Side-chain changes at the interface between a nanobody and a SnoaL-like protein

The target was a bacterial SnoaL-like domain-containing protein. Its binding site comprised the helices and loops near the N-terminus, together with a few residues from neighboring strands. Every statement about binding made here rests on computation, and neither the structures nor the outcomes were measured experimentally.

Target sequence: MSEREKIVRLWFNMWLTQQDLGIDSIFAEDVVYTESWCPQYSDRETVKHWFEEWNTRGKVLAWDIKQFFHQGNQTVVVWYFKNQMDNGKIEEFDGISLIEWTQDNKIKTLKEFGCNLNNYNPYQNGNAPEFRNEKTNWF

Starting nanobody (VHH) sequence: QLQLVESGGGLVQAGGSLRLSCTASGSADMMGWFRQGPGKEREFVAVINLVEGITYYVDSVKGRFTISRDNAKNTLYLQMNSLKSEDTAVYYCAAWKSINEPTYSYWGKGTRVTVSS

Predicted complex (target, then binder):
């Protein structure tokens, strides 16, 4: 298992345990971290604060790595994600993270892309399509 | 309920070595060591994910500390070599039963390590 894959697994483990397991060690000081719904954190100190603050409001129930792809100084990780917010609301989605690395194996950029889970057949009832909603339920 | 009992703390000279132990009352997917120095917040030291087979260390201890597990004894170890005065702290064992479900953190009561110059 590569050092880069270990770092990604550690990052996910931090969320699953709600513990800082070395944020200062895995991110470049000037990291840019972009969530799929537009929030962006533009340095390591802000990523650390986001991690601490978010985990006072909910918990991550699953962040399952499905596959890695690597090319040069980039990694794509394919995953499934589930959380529960303090009000009891469950949120789930598939996603990927596109990561750019420094030469000393710190995360320089990370952008998350989300995807809805509940696929359906719009043509189940005939040749005219029936769509549920033009908006996503959580993006 | 998971119970964790640390042992192996003590007084040691700078440059010396010490091995900490943590015995768990049951299985856990992930276990780790944290420490709290005088007047400081508790900080991460090392972790082992027993499902994925991954270990990780805070930068300040890399190359000096080694985390390991004896699966037969349900015992976590931290081998601490080349100790420095800045390593003086109460060391806590932590465990998480499952990392893929809602989990609570389980903590030991700590074992004191004092590194004299």
């Amino acid at each position: 298992m590569s050092e880069r894959e270990k770092i990604v697994r550690l990052w996910f483990n931090m969320w699953l345990t709600q513990q800082d397991l070395g944020i200062d060690s895995i991110f470049a000081e000037d990291v840019v971290y972009t969530e799929s719904w537009c929030p962006q954190y533009s340095d390591r100190e802000t990523v650390k604060h986001w991690f601490e603050e978010w985990n006072t409001r909910g918990k991550v129930l699953a962040w399952d790595i499905k596959q890695f792809f690597h090319q040069g100084n980039q990694t794509v990780v394919v995953w499934y994600f589930k959380n529960q917010m303090d009000n009891g609301k469950i949120e789930e989605f598939d996603g990927i993270s596109l990561i750019e690395w420094t030469q000393d194996n710190k995360i320089k950029t990370l952008k998350e892309f989300g995807c809805n889970l509940n696929n359906y057949n719009p043509y189940q009832n005939g040749n005219a399509p029936e769509f549920r909603n033009e908006k996503t339920n959580w993006f | 309920q998971l119970q964790l009992v640390e042992s192996g703390g003590g007084l040691v000279q700078a440059g010396g070595s010490l091995r900490l132990s943590c015995t768990a009352s049951g299985s856990a997917d992930m276990m780790g060591w944290f420490r709290q120095g005088p007047g400081k917040e508790r900080e991460f030291v090392a972790v082992i994910n027993l499902v994925e087979g991954i270990t990780y260390y805070v930068d300040s201890v890399k190359g000096r500390f080694t985390i390991s597990r004896d699966n037969a004894k349900n015992t976590l170890y931290l081998q601490m070599n080349s100790l420095k005065s800045e390593d003086t702290a109460v060391y806590y064992c932590a465990a998480w039963k499952s990392i893929n479900e809602p989990t609570y953190s389980y903590w030991g009561k700590g074992t004191r390590v004092t590194v004299s110059s």

Residues are numbered sequentially along each chain, without an antibody numbering scheme. In the starting model, binder residues M30, N49, E52, I54 and Y56 faced the target's N-terminal stretch, including M1, K6, R9, L10, N13 and T17. Binder F34, F44, W96 and W107 gathered around the target loop bearing Q19 and L21, while binder D59 reached target S25. Each variant was compared with the baseline, meaning the best design up to that point.

(1) S105L left the predicted affinity essentially unchanged. Binder S105 had only grazed target Q19, whereas leucine rested against it, but binder M30 lost its contacts with target N13 and T17. The gain and the loss may have offset each other, and the starting design remained the baseline.

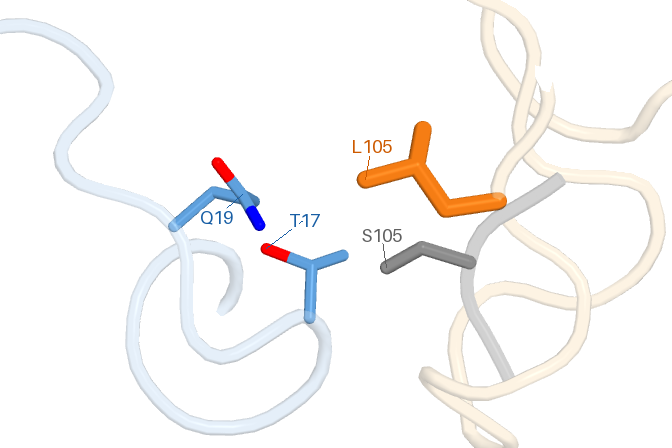
S105L is shown with target T17 and Q19, with the old side chain in gray, the new one in orange and the target residues in blue. In every panel, a dashed line is a polar contact in that particular model; some don't hold up in repeat predictions, and the text doesn't count them.

(2) N49S was strongly disfavored by the calculation. Binder N49 had formed a hydrogen bond with target N13, and with serine in its place the nanobody could not be positioned reliably. The shorter side chain may have been unable to reach the same partner. Asparagine was retained.

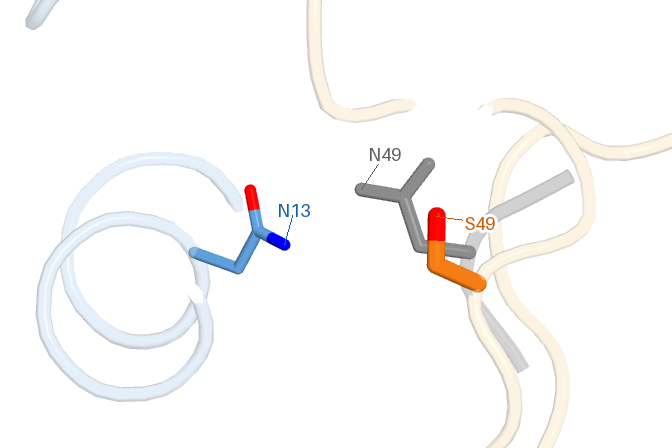
N49S is shown beside target N13.

(3) V47I+W96T came out far behind in the prediction. Binder V47 had made marginal contact with target L10 and L21, and binder W96 had lain against target T17 and Q19. The variant gave no dependable model of the complex. Loss of the broad indole surface was a plausible cause, but its effect could not be separated from that of the larger residue at position 47, and neither change was kept.

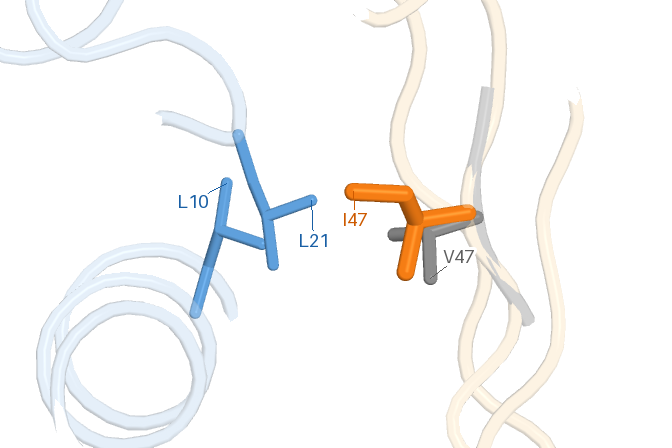
V47I is shown with target L10 and L21, with the variant superimposed on the baseline pose.

(4) With S98R, predicted affinity increased. Binder S98 had no consistent partner, whereas arginine reached target A62 and formed a salt bridge with target D64. A salt bridge also appeared between binder E101 and target K82. The long, positively charged side chain probably helped by extending the interface toward an acidic residue beyond the reach of serine. This variant became the baseline.

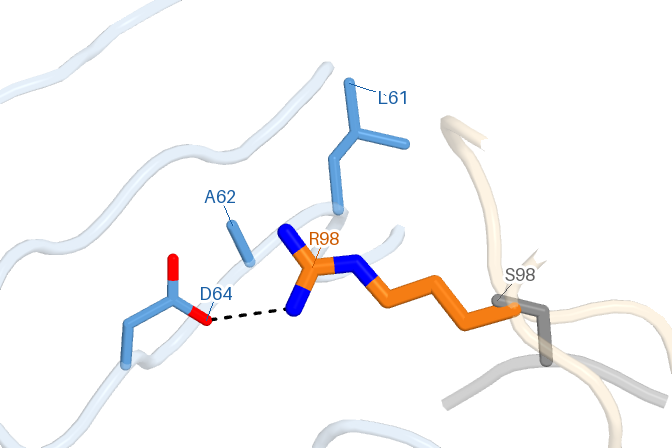
S98R is shown with target L61, A62 and D64.

(5) The predicted effect of Y56V was strongly negative. Binder Y56 had spanned target K6 and L10, but valine retained only L10, and the nanobody shifted. Binder F44 gained contact with target G22, and binder D59 paired with target K106 while its hydrogen bond to target S25 switched to a backbone interaction. Meanwhile, binder M30 parted from target N13, and binder R98 lost its salt bridge to target D64. The aromatic ring appeared to support the orientation of the whole nanobody, and Y56 stayed in the baseline.

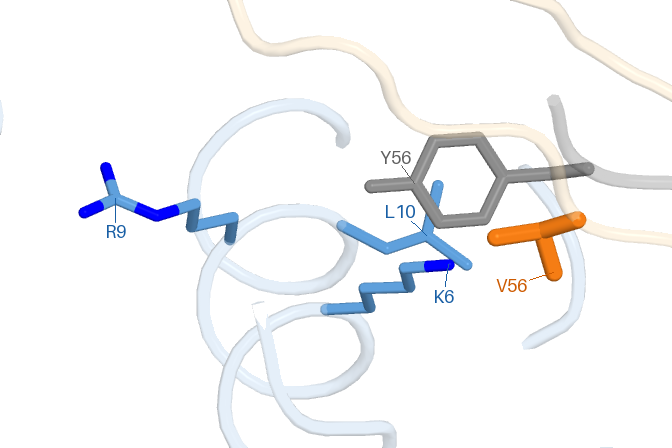
Y56V is shown with target K6, R9 and L10.

(6) For E52K+W96N, predicted affinity decreased sharply. Binder E52 had formed a salt bridge with target R9, and binder W96 had contacted target T17; after the changes, no credible binding arrangement emerged. Lysine would be expected to repel arginine, and asparagine offers little of the nonpolar surface of tryptophan. Either change could have been responsible, and both were discarded.

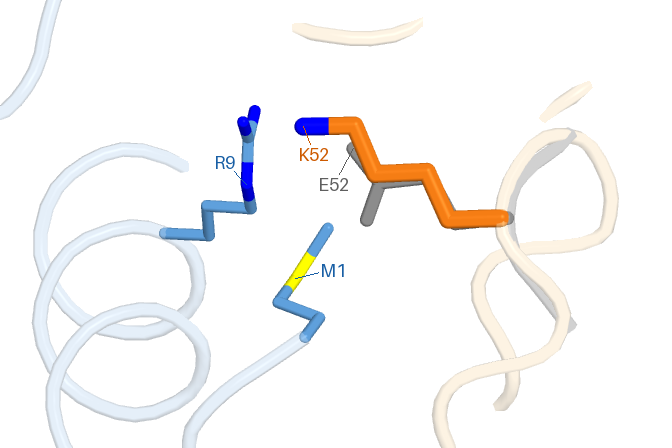
E52K is shown with target M1 and R9, with the variant overlaid on the baseline pose.

(7) V47A came out about level with the baseline in the prediction. Binder V47 had been at the edge of contact with target L21, and alanine had no persistent contact at all. That marginal interaction apparently contributed little, and the change was not carried forward.

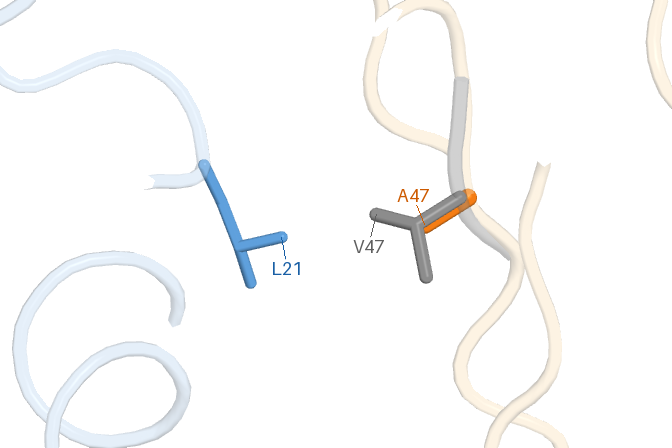
V47A is shown beside target L21.

(8) The calculation heavily disfavored E52W. Tryptophan still lay against target R9 but could not reproduce the salt bridge made by binder E52, and the bridge between binder R98 and target D64 also disappeared. This suggested that bulk next to R9 was a poor substitute for a complementary charge. Glutamate was retained.

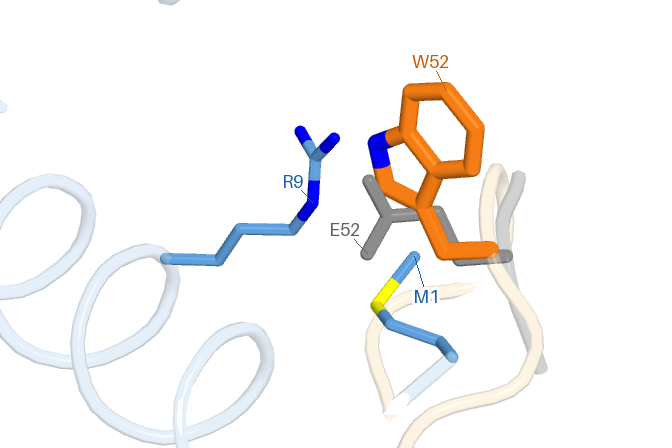
E52W is shown with target M1 and R9.

(9) V47D had a large negative predicted effect. Although binder V47 only brushed target L21, the aspartate variant could not be placed on the target with any certainty. Since alanine had been tolerated, the lost valine contact was an unlikely explanation. More probably, a charged group was costly in these nonpolar surroundings, where it would have to shed water. The baseline stood.

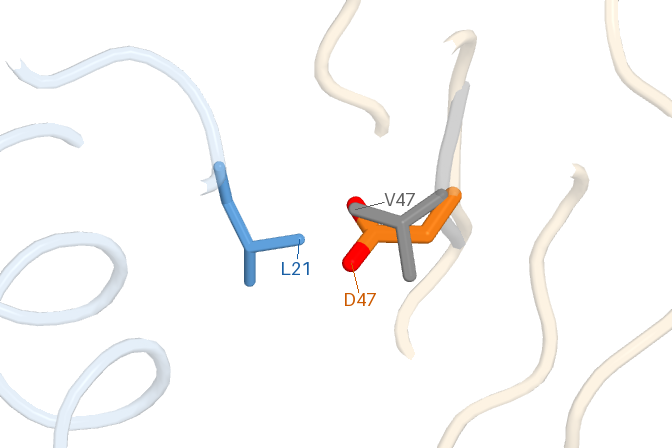
V47D is shown with target L21, with the variant superimposed on the baseline pose.

(10) N49H fell far behind in the prediction. In this baseline, binder N49 made only slight contact with target N13, as did histidine, while the salt bridge between binder E101 and target K82 was lost. The local contacts did not explain so large a decline. Taken with N49S, the result suggested a narrow tolerance for side-chain size and shape, and N49 was kept.

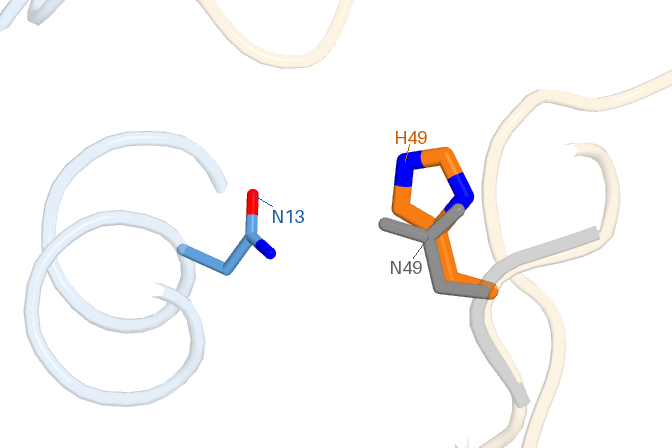
N49H is shown beside target N13.

(11) M30V+N49Y was strongly disfavored by the calculation. Binder M30 had rested on target N13 and T17, with binder N49 lightly contacting N13, and the variant yielded no trustworthy pose. Valine may have been too short to replace methionine, or tyrosine too bulky for position 49. The two effects could not be distinguished, and neither change was adopted.

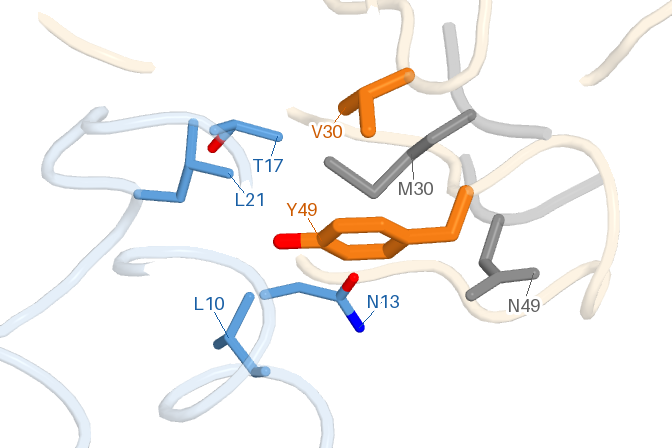
M30V+N49Y is shown with target L10, N13, T17 and L21.

(12) With W96N alone, predicted affinity decreased steeply. Binder W96 had covered target T17, and without it the calculation found no reliable placement for the nanobody. This change was therefore sufficient for a large loss, although that did not show E52K to be harmless in variant 6. A small polar residue probably could not supply the surface needed here, and tryptophan remained.

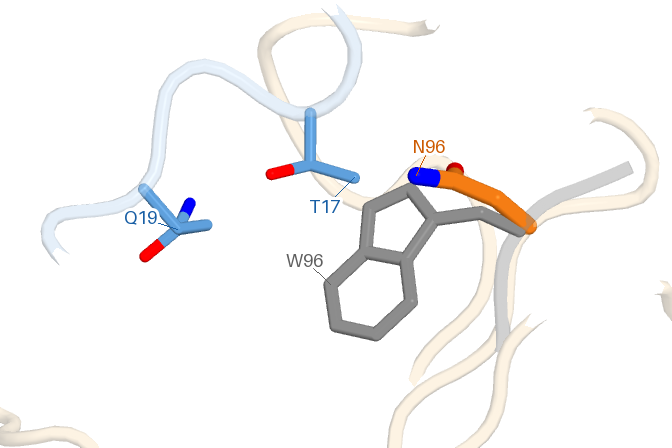
W96N is shown with target T17 and Q19, with the variant overlaid on the baseline pose.

(13) I54Y was strongly favored by the calculation. Binder I54 had contacted target M1 and K6. Tyrosine preserved these contacts, extended over target R9 and L10, and formed a hydrogen bond with target N13; binder Y56 also gained contact with target S25 and I26. A ring ending in a hydroxyl seemed well suited to this helix, because it could lie along the aliphatic parts of lysine, arginine and leucine while reaching a polar partner. The new baseline carried I54Y+S98R.

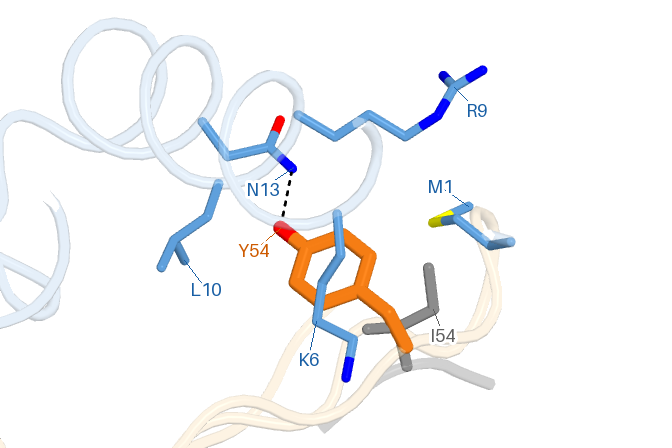
I54Y is shown with target M1, K6, R9, L10 and N13.

(14) Y56F+P102I came out ahead in the prediction. Binder F56 kept the contacts of tyrosine with target L10, S25 and I26, so these did not require the hydroxyl. Binder P102 had sat against target L61, whereas isoleucine only skimmed target K59 and L61. Elsewhere, binder W96 gained contact with target L21, binder R98 hydrogen-bonded to the backbone of target L61, and binder E101 settled against target K82, although a backbone hydrogen bond between binder T55 and target K6 was lost. The benefit may have arisen from these surrounding adjustments and could not be assigned to either change alone. Both entered the baseline.

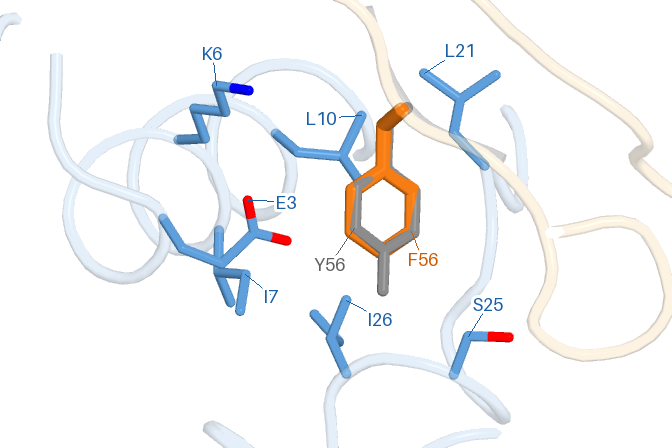
Y56F is shown with target E3, K6, I7, L10, L21, S25 and I26.

(15) The predicted effect of D29N+G53D was roughly neutral. Neither residue at binder position 29 engaged the target consistently, and aspartate at position 53 gave up only a glancing contact with target M1. Both positions appeared peripheral to the interface, and the baseline was left as it was.

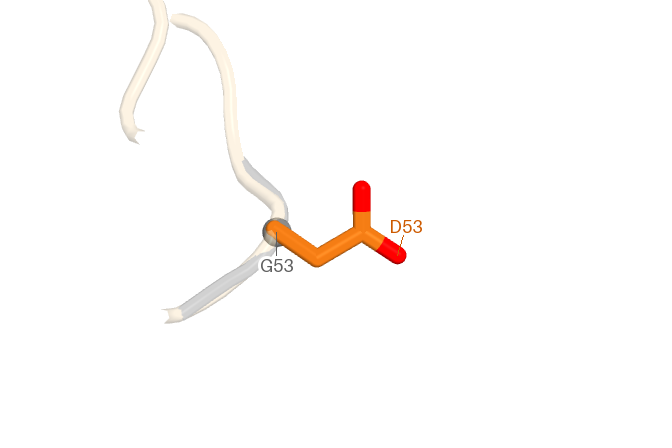
G53D is shown, with no target residue near enough to be drawn.

(16) With M30Y+Y54Q, predicted affinity decreased greatly. Binder Y30 kept the contact of methionine with target N13 and added a hydrogen bond to it. Binder Q54, however, retained only target M1 and K6, losing R9, L10 and the hydrogen bond to N13, and binder E52 lost its interactions with R9 and N13. Removal of the ring at position 54 was a plausible cause, but crowding by the new tyrosine could also have contributed. Neither change was kept.

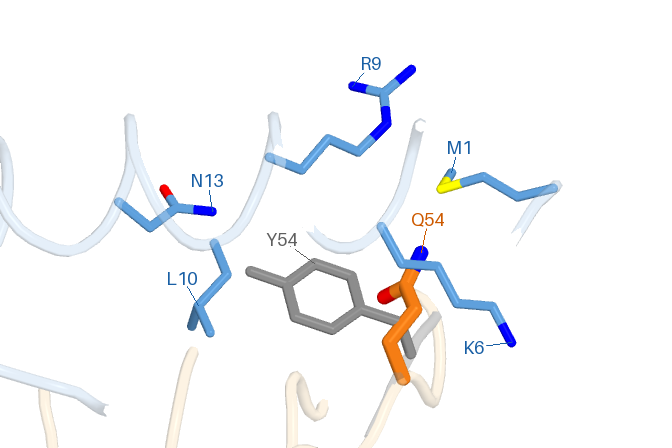
Y54Q is shown with target M1, K6, R9, L10 and N13.

The best design overall was variant 14, which carried I54Y+Y56F+S98R+P102I. It came out far ahead of the starting nanobody in the prediction, and its interface was modelled with confidence.

Final nanobody sequence: QLQLVESGGGLVQAGGSLRLSCTASGSADMMGWFRQGPGKEREFVAVINLVEGYTFYVDSVKGRFTISRDNAKNTLYLQMNSLKSEDTAVYYCAAWKRINEITYSYWGKGTRVTVSS

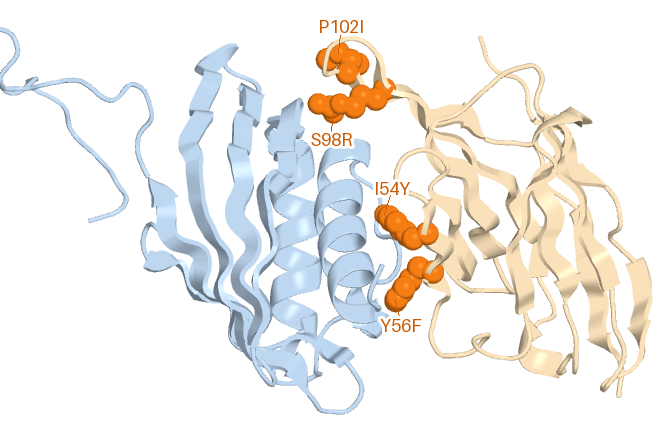
The final complex is shown with the target in pale blue, the binder in pale orange and the side chains that differ from the start as orange spheres.

Taken together, the predictions favored a binder that laid aromatic side chains along the target's N-terminal helix and matched its polar groups. At binder position 54 they preferred tyrosine, which stretched from target M1 to N13. At position 52 they favored glutamate opposite target R9, and at position 56 an aromatic ring against target L10, S25 and I26, with no apparent need for a hydroxyl. Tryptophan was preferred at binder position 96, where it covered target T17, Q19 and L21, and asparagine at position 49 outranked every replacement tried.

Toward the target's strands, the calculation favored arginine over serine at binder position 98. This residue first paired with target D64 and, in the final model, bonded to the backbone of target L61, while binder E101 paired with target K82. Binder M30, F34, F44, D59, T103 and W107 completed the modelled interface, but their individual preferences were not established.

The predictions argued against small side chains at binder positions 56 and 96, loss of the negative charge at 52, replacement of N49, and aspartate at 47 beside target L21. Alanine at 47, leucine at 105 and the paired changes at 29 and 53 made little difference to predicted affinity.